Scientist: The target is the UPF0125 protein GL2_20610, from Gammaproteobacteria.

Target sequence: MTEDKMISVEVVYALPHEQRLMRLLVKQGTTAREALIRSGIPEEYPEVDPDSAKMGIFAQPFGSKGLPPAENYQLQPGDRVEVYRPLIADPKEARKQRAEKAKRLAEKKKDAEGP

Starting binder: QREREYEAYIAVFPYEDDDGDIIIKGAIYLVEDDDVSFEFAIRVSKKDAEEVFEALTEYAEERFKELLER

Colleague: Every structure and outcome here is a computed prediction, with no binding measurements behind it.

Scientist: Is a mutant with glutamate in place of the binder's Ala11 worth synthesizing for tighter binding?

Colleague: No, it is predicted to bind far worse. Ala11, on the binder's first strand, rests against the target's Tyr84. With glutamate, no reliable complex emerges. A longer, charged side chain probably fits poorly against that ring.

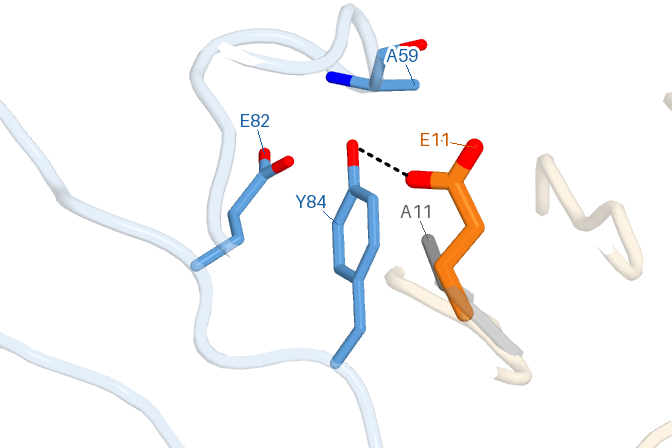
Glutamate in place of Ala11 near Ala59, Glu82 and Tyr84, with the old side chain gray, the new one orange and target residues blue. Only one of the repeated predictions is pictured each time, with dashes for its possible hydrogen bonds; only those that persist from model to model count as bonds in the text.

Scientist: Is binding diminished with glycine in place of Ala8 and valine in place of Leu68?

Colleague: No, predicted binding is enhanced, and this becomes the parent sequence. Strand position 8 keeps its backbone hydrogen bond to the target's Leu87, and helix position 68 still touches the target's Ala89. The unchanged contacts don't explain the gain, and neither replacement can claim it alone.

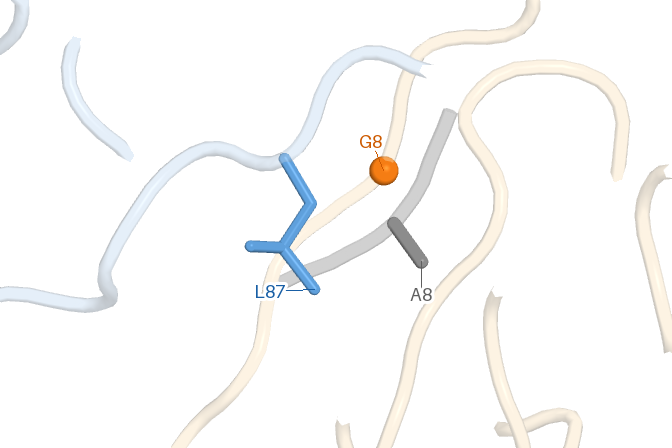
Glycine in place of Ala8, beside the target's Leu87.

Scientist: What's the verdict on histidine in place of Tyr15 with aspartate in place of Glu58?

Colleague: Unfavorable: much weaker predicted binding. Tyr15 lies against the target's Phe58, Ala59 and Glu82, hydrogen bonding to Glu82 and the Ala59 backbone. Histidine keeps the Phe58 contact and Glu82 bond but loses Ala59. The binder's position 58 only grazes the target either way, so the shorter ring is the likelier cause.

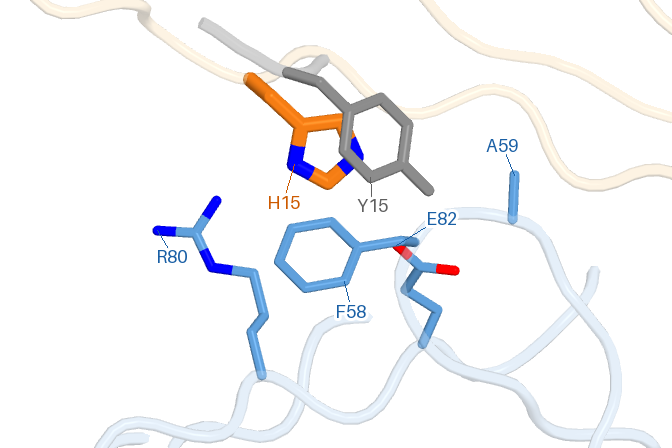
Histidine in place of Tyr15, with the target's Phe58, Ala59, Arg80 and Glu82.

Scientist: Does tyrosine in place of Glu61 impair binding?

Colleague: No, predicted binding is about the same, so the parent sequence stays. This helix position trades a salt bridge with the target's Arg85 for packing against its Leu87, while the binder's Ile10 loses side-chain contact with Arg85. The gain and losses may roughly cancel.

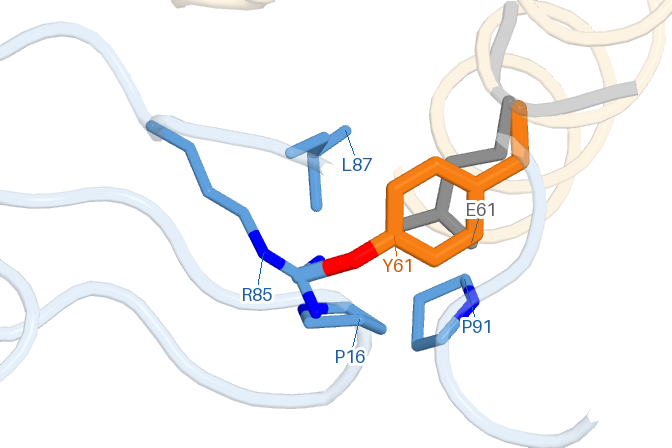
Tyrosine in place of Glu61 near the target's Arg85 and Leu87, with the old binder overlaid on the new pose.

Scientist: True or false: glycine in place of Tyr6 strengthens binding.

Colleague: True, modelled binding improves, and the replacement is kept. Tyr6 only brushes target residues 87 to 89, whereas glycine forms a backbone hydrogen bond with Ala89, extending the pairing between strands. The binder's Phe64, Glu66 and Val68 also gain contacts with the target's Ile88, Arg98 and Pro91, respectively. Removing the ring may let the chains settle closer.

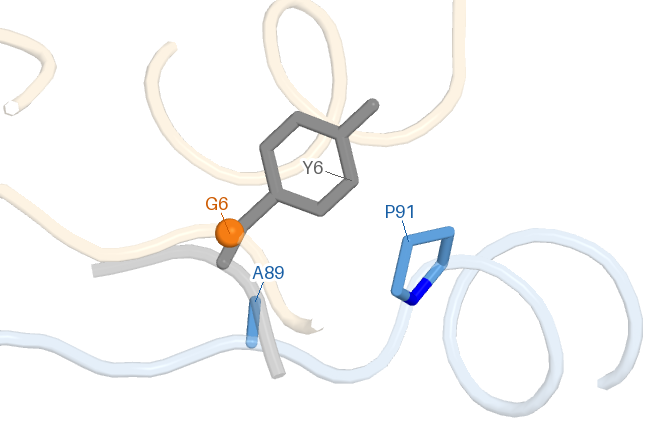
Glycine in place of Tyr6, with the target's Ala89 and Pro91.

Scientist: Does phenylalanine in place of Gly8, with valine in place of Phe53, make the binder stickier?

Colleague: No, it is predicted to be far less sticky. Phe8 keeps the backbone bond to the target's Leu87 and touches its Ala89, but the binder's Gly6 loses its Ala89 bond, and its Glu3 and Glu5 lose contacts too. Val53 hardly reaches the target's Gln19, which Phe53 rests on. Either crowding at 8 or a gap at 53 could be responsible.

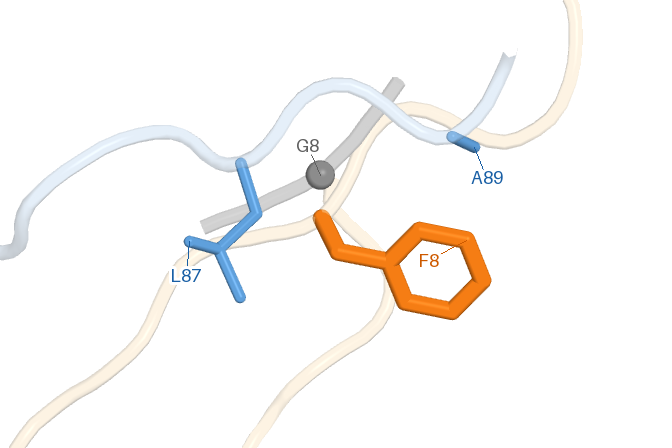
Phenylalanine in place of Gly8, with the target's Leu87 and Ala89.

Scientist: Is alanine in place of Glu69, with glutamine in place of Arg70, worth making?

Colleague: Yes, it is expected to bind better and becomes the parent sequence. At the end of the binder's helix, Ala69 gives up a salt bridge with the target's Arg98 but nestles against its Ala94 and Arg95, with backbone hydrogen bonds to both arginines. Gln70 skims those arginines, whereas Arg70 has no lasting contact. A snugger fit or less positive charge could help; their shares are unknown.

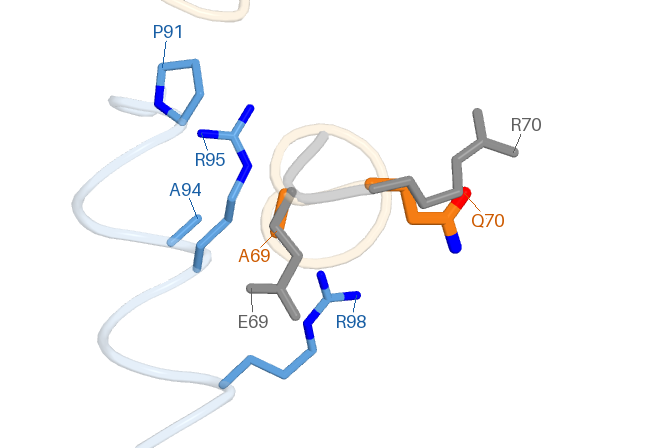
Alanine in place of Glu69 and glutamine in place of Arg70, with the target's Pro91, Ala94, Arg95 and Arg98.

Scientist: Is binding diminished with tyrosine in place of Ala69?

Colleague: Yes, the prediction is weaker. Tyrosine touches the target's Ala89 and Ala94 but loses the backbone bonds to its Arg95 and Arg98, and the binder's Val68 leaves the target's Pro91. The ring probably holds the two helices apart.

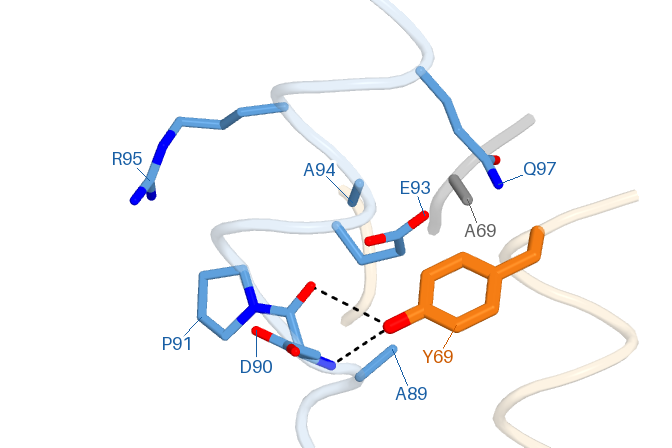
Tyrosine in place of Ala69, near the target's Ala89, Pro91, Ala94 and Arg95.

Scientist: What's the verdict on arginine in place of Phe53?

Colleague: Favorable: stronger predicted binding, so it joins the parent sequence. From the binder's helix, arginine keeps the contact with the target's Gln19 and adds hydrogen bonds to the backbone of its Leu15 and Glu18. Arginine's long arm and donor-rich tip suit backbone carbonyls, which seems to outweigh the binder's Thr57 losing the target's Pro16.

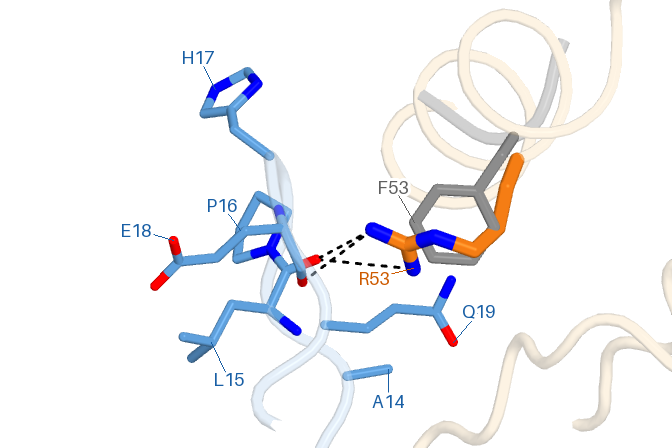
Arginine in place of Phe53, beside the target's Leu15, Glu18 and Gln19.

Scientist: Does serine in place of Pro14, with threonine in place of Tyr15, impair binding?

Colleague: Yes, severely, in the prediction. Ser14 keeps the backbone bond to the target's Arg80 and swaps packing on its Gln19 for hydrogen bonds. Thr15, however, loses all of tyrosine's contacts with the target's Phe58, Ala59 and Glu82. As with histidine, insufficient reach is a plausible cause, though both mutants carry a second replacement.

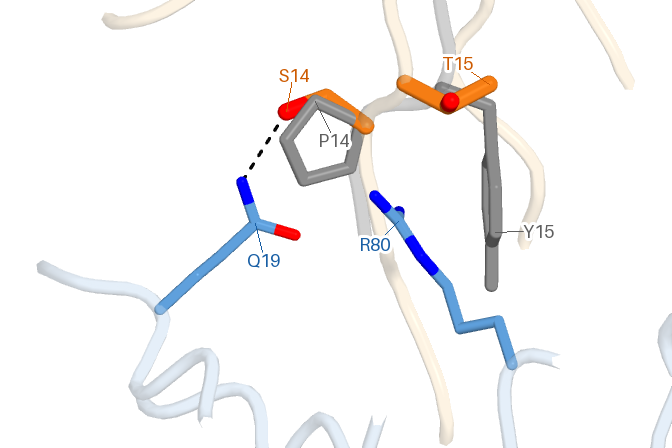
Threonine in place of Tyr15 and serine in place of Pro14 near the target's Gln19 and Arg80, with the old binder overlaid on the new pose.

Scientist: True or false: isoleucine in place of Tyr29 strengthens binding.

Colleague: False; predicted binding weakens. From the binder's second strand, both residues touch the target's Lys54, Pro61 and Tyr84, so the local contacts don't explain it. A broad ring may cover that patch better. Farther off, the binder's Glu3 loses its salt bridge with the target's Arg95.

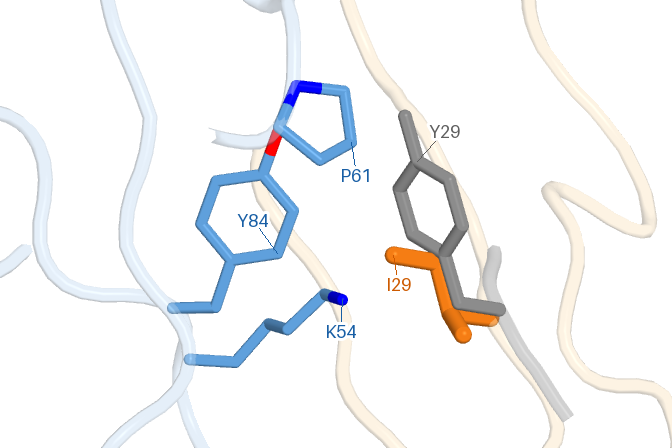
Isoleucine in place of Tyr29, with the target's Lys54, Pro61 and Tyr84.

Scientist: Is the binder stickier with aspartate in place of Glu5 and tyrosine in place of Phe64?

Colleague: No, less sticky by prediction. In the binder's opening loop, Asp5 loses Glu5's contact with the target's Ile88. Phe64 spans the target's Leu87, Ile88 and Ala89, while tyrosine keeps only Leu87. The binder's Gly6 also loses its backbone bond. A hydroxyl may be unwelcome on this nonpolar stretch, but the shorter acid could matter too.

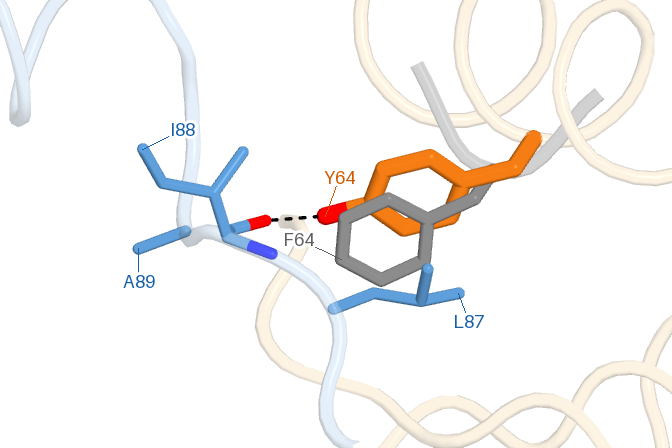
Tyrosine in place of Phe64, with the target's Leu87, Ile88 and Ala89.

Scientist: Would leucine in place of Arg4, with arginine in place of Gly8, be worth synthesizing?

Colleague: No, it is expected to bind far worse. Position 4 goes from grazing the target's Pro91 to no steady contact. Arg8 keeps its backbone bond and leans on the target's Leu87, but the binder's Glu3, Glu5 and Gly6 lose contacts, as with Phe8. That repetition suggests bulk at 8 pries the strand's start away, though neither mutant isolates it.

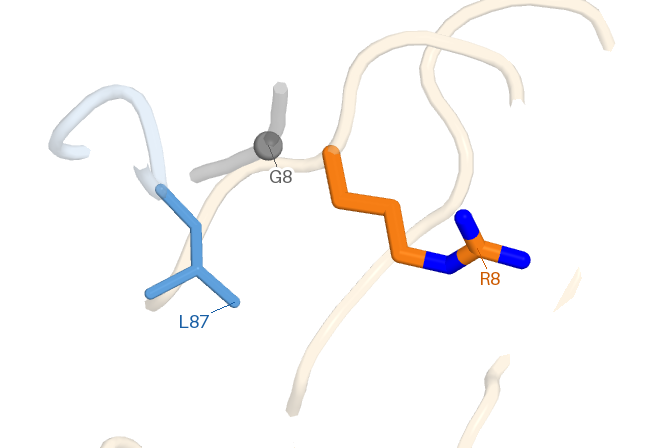
Arginine in place of Gly8, beside the target's Leu87.

Scientist: Is binding diminished with proline in place of Glu61 and isoleucine in place of Ala69?

Colleague: Yes, predicted binding drops sharply, with no dependable arrangement of the chains. In the parent sequence, Glu61 pairs with the target's Arg85, and Ala69 sits against its Ala94 and Arg95. Since tyrosine is tolerated at 61, the lost salt bridge alone is an unlikely cause. Proline may distort the helix, and isoleucine may crowd its end.

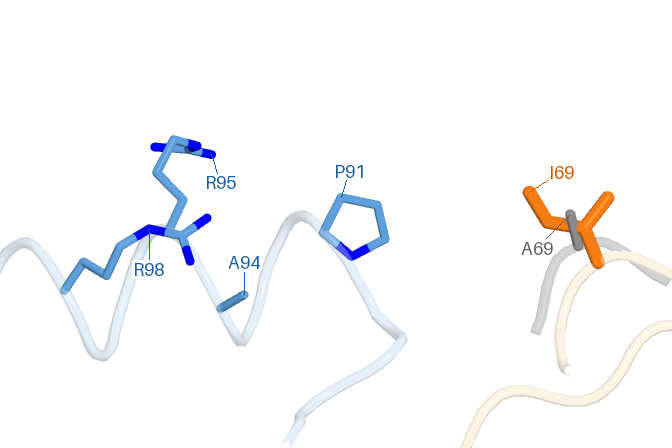
Isoleucine in place of Ala69, with the target's Pro91, Ala94, Arg95 and Arg98.

Scientist: What's the verdict on tryptophan in place of Ile10?

Colleague: Unfavorable: far weaker modelled binding. Tryptophan keeps the backbone bond to the target's Arg85 and the packing on its Arg85 and Leu87, and even reaches its Ala14. The contacts don't account for the drop; perhaps the large ring strains the fit of this central strand.

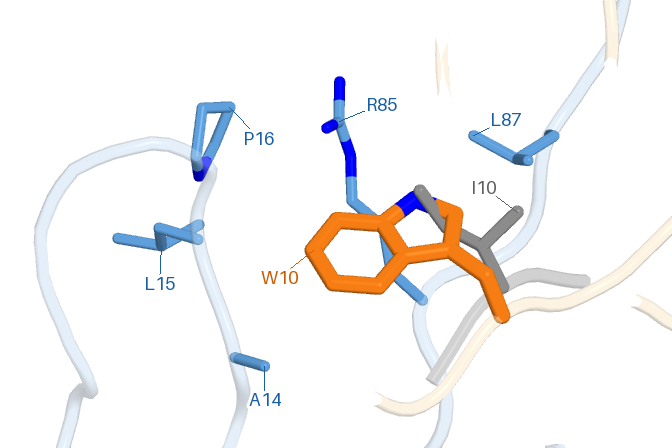
Tryptophan in place of Ile10, near the target's Ala14, Arg85 and Leu87.

Scientist: Does aspartate in place of Tyr29 impair binding?

Colleague: Yes, predicted binding is impaired. Aspartate forms a salt bridge with the target's Lys54 but gives up packing on that residue, Pro61 and Tyr84. Together with the isoleucine mutant, this suggests the patch prefers an aromatic ring's breadth.

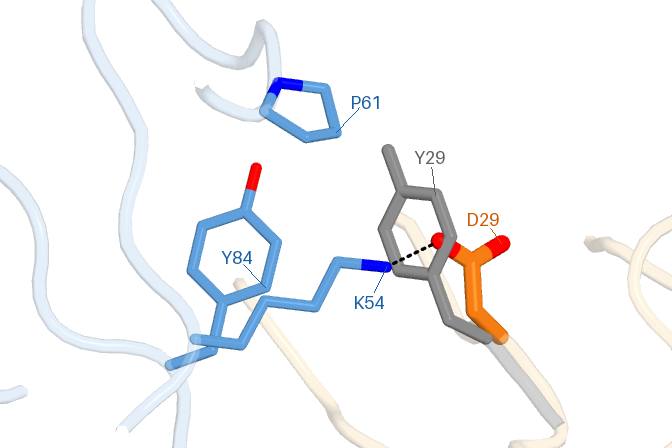
Aspartate in place of Tyr29, with the target's Lys54, Pro61 and Tyr84.

Scientist: True or false: histidine in place of Phe13, with lysine in place of Glu66, strengthens binding.

Colleague: False; predicted binding is much weaker. Phe13, on the first strand, covers the target's Val12, Ala14, Glu82 and Tyr84; the smaller, more polar histidine loses Val12 and Tyr84. Reversing the charge at helix position 66 removes a salt bridge with the target's Lys101. Both could contribute.

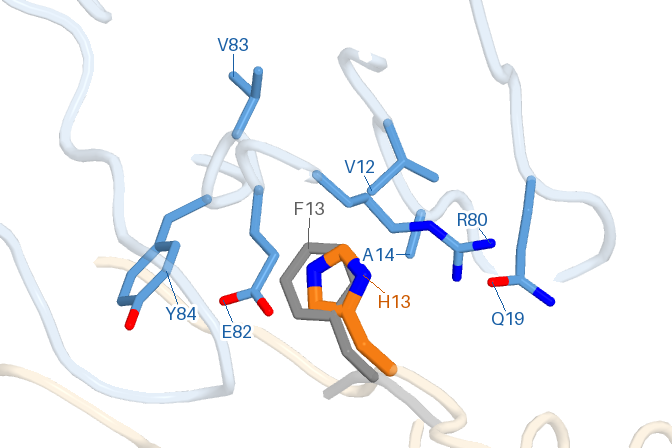
Histidine in place of Phe13, near the target's Val12, Ala14, Glu82 and Tyr84.

Scientist: Which design is best overall?

Colleague: The parent sequence carrying Gly6, Gly8, Arg53, Val68, Ala69 and Gln70. It is predicted to bind far better than the starting binder, with a confidently modelled interface.

Final binder: QREREGEGYIAVFPYEDDDGDIIIKGAIYLVEDDDVSFEFAIRVSKKDAEEVREALTEYAEERFKELVAQ

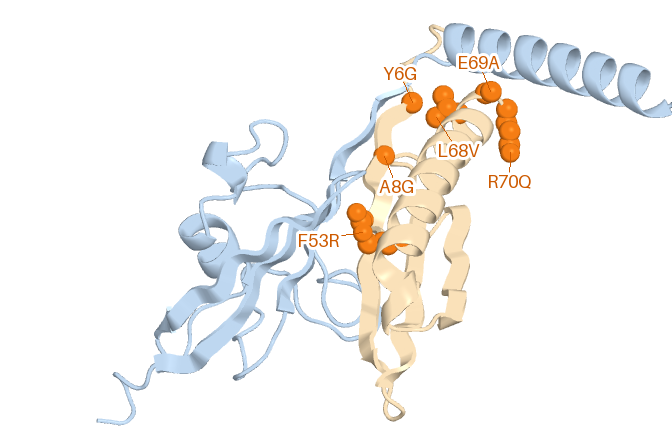
The final complex, with the target pale blue, the binder pale orange and side chains that differ from the start as orange spheres.

Scientist: What does this target want from a binder?

Colleague: The predictions favor a strand whose positions 6, 8 and 10 pair with the backbone of the target's Ala89, Leu87 and Arg85. That strand does best with glycines at 6 and 8, isoleucine at 10 and alanine at 11. The binder's Phe13 and Tyr29 supply rings around the target's Tyr84, while its Tyr15 reaches the target's Ala59 and Glu82.

On the binder's helix, they favor arginine at 53 for the target's backbone at Leu15 and Glu18, phenylalanine at 64 over the target's Leu87 to Ala89, and compact residues at 68 and 69. The binder's Glu3 and Glu66 complement the target's basic helix, and position 61 accepts glutamate or tyrosine.

They argue against glutamate at 11, tryptophan at 10, tyrosine at 69, and isoleucine or aspartate at 29. Less certainly, because these come paired with other replacements, they discourage bulk at 8, smaller residues at 13 or 15, tyrosine at 64 and proline at 61.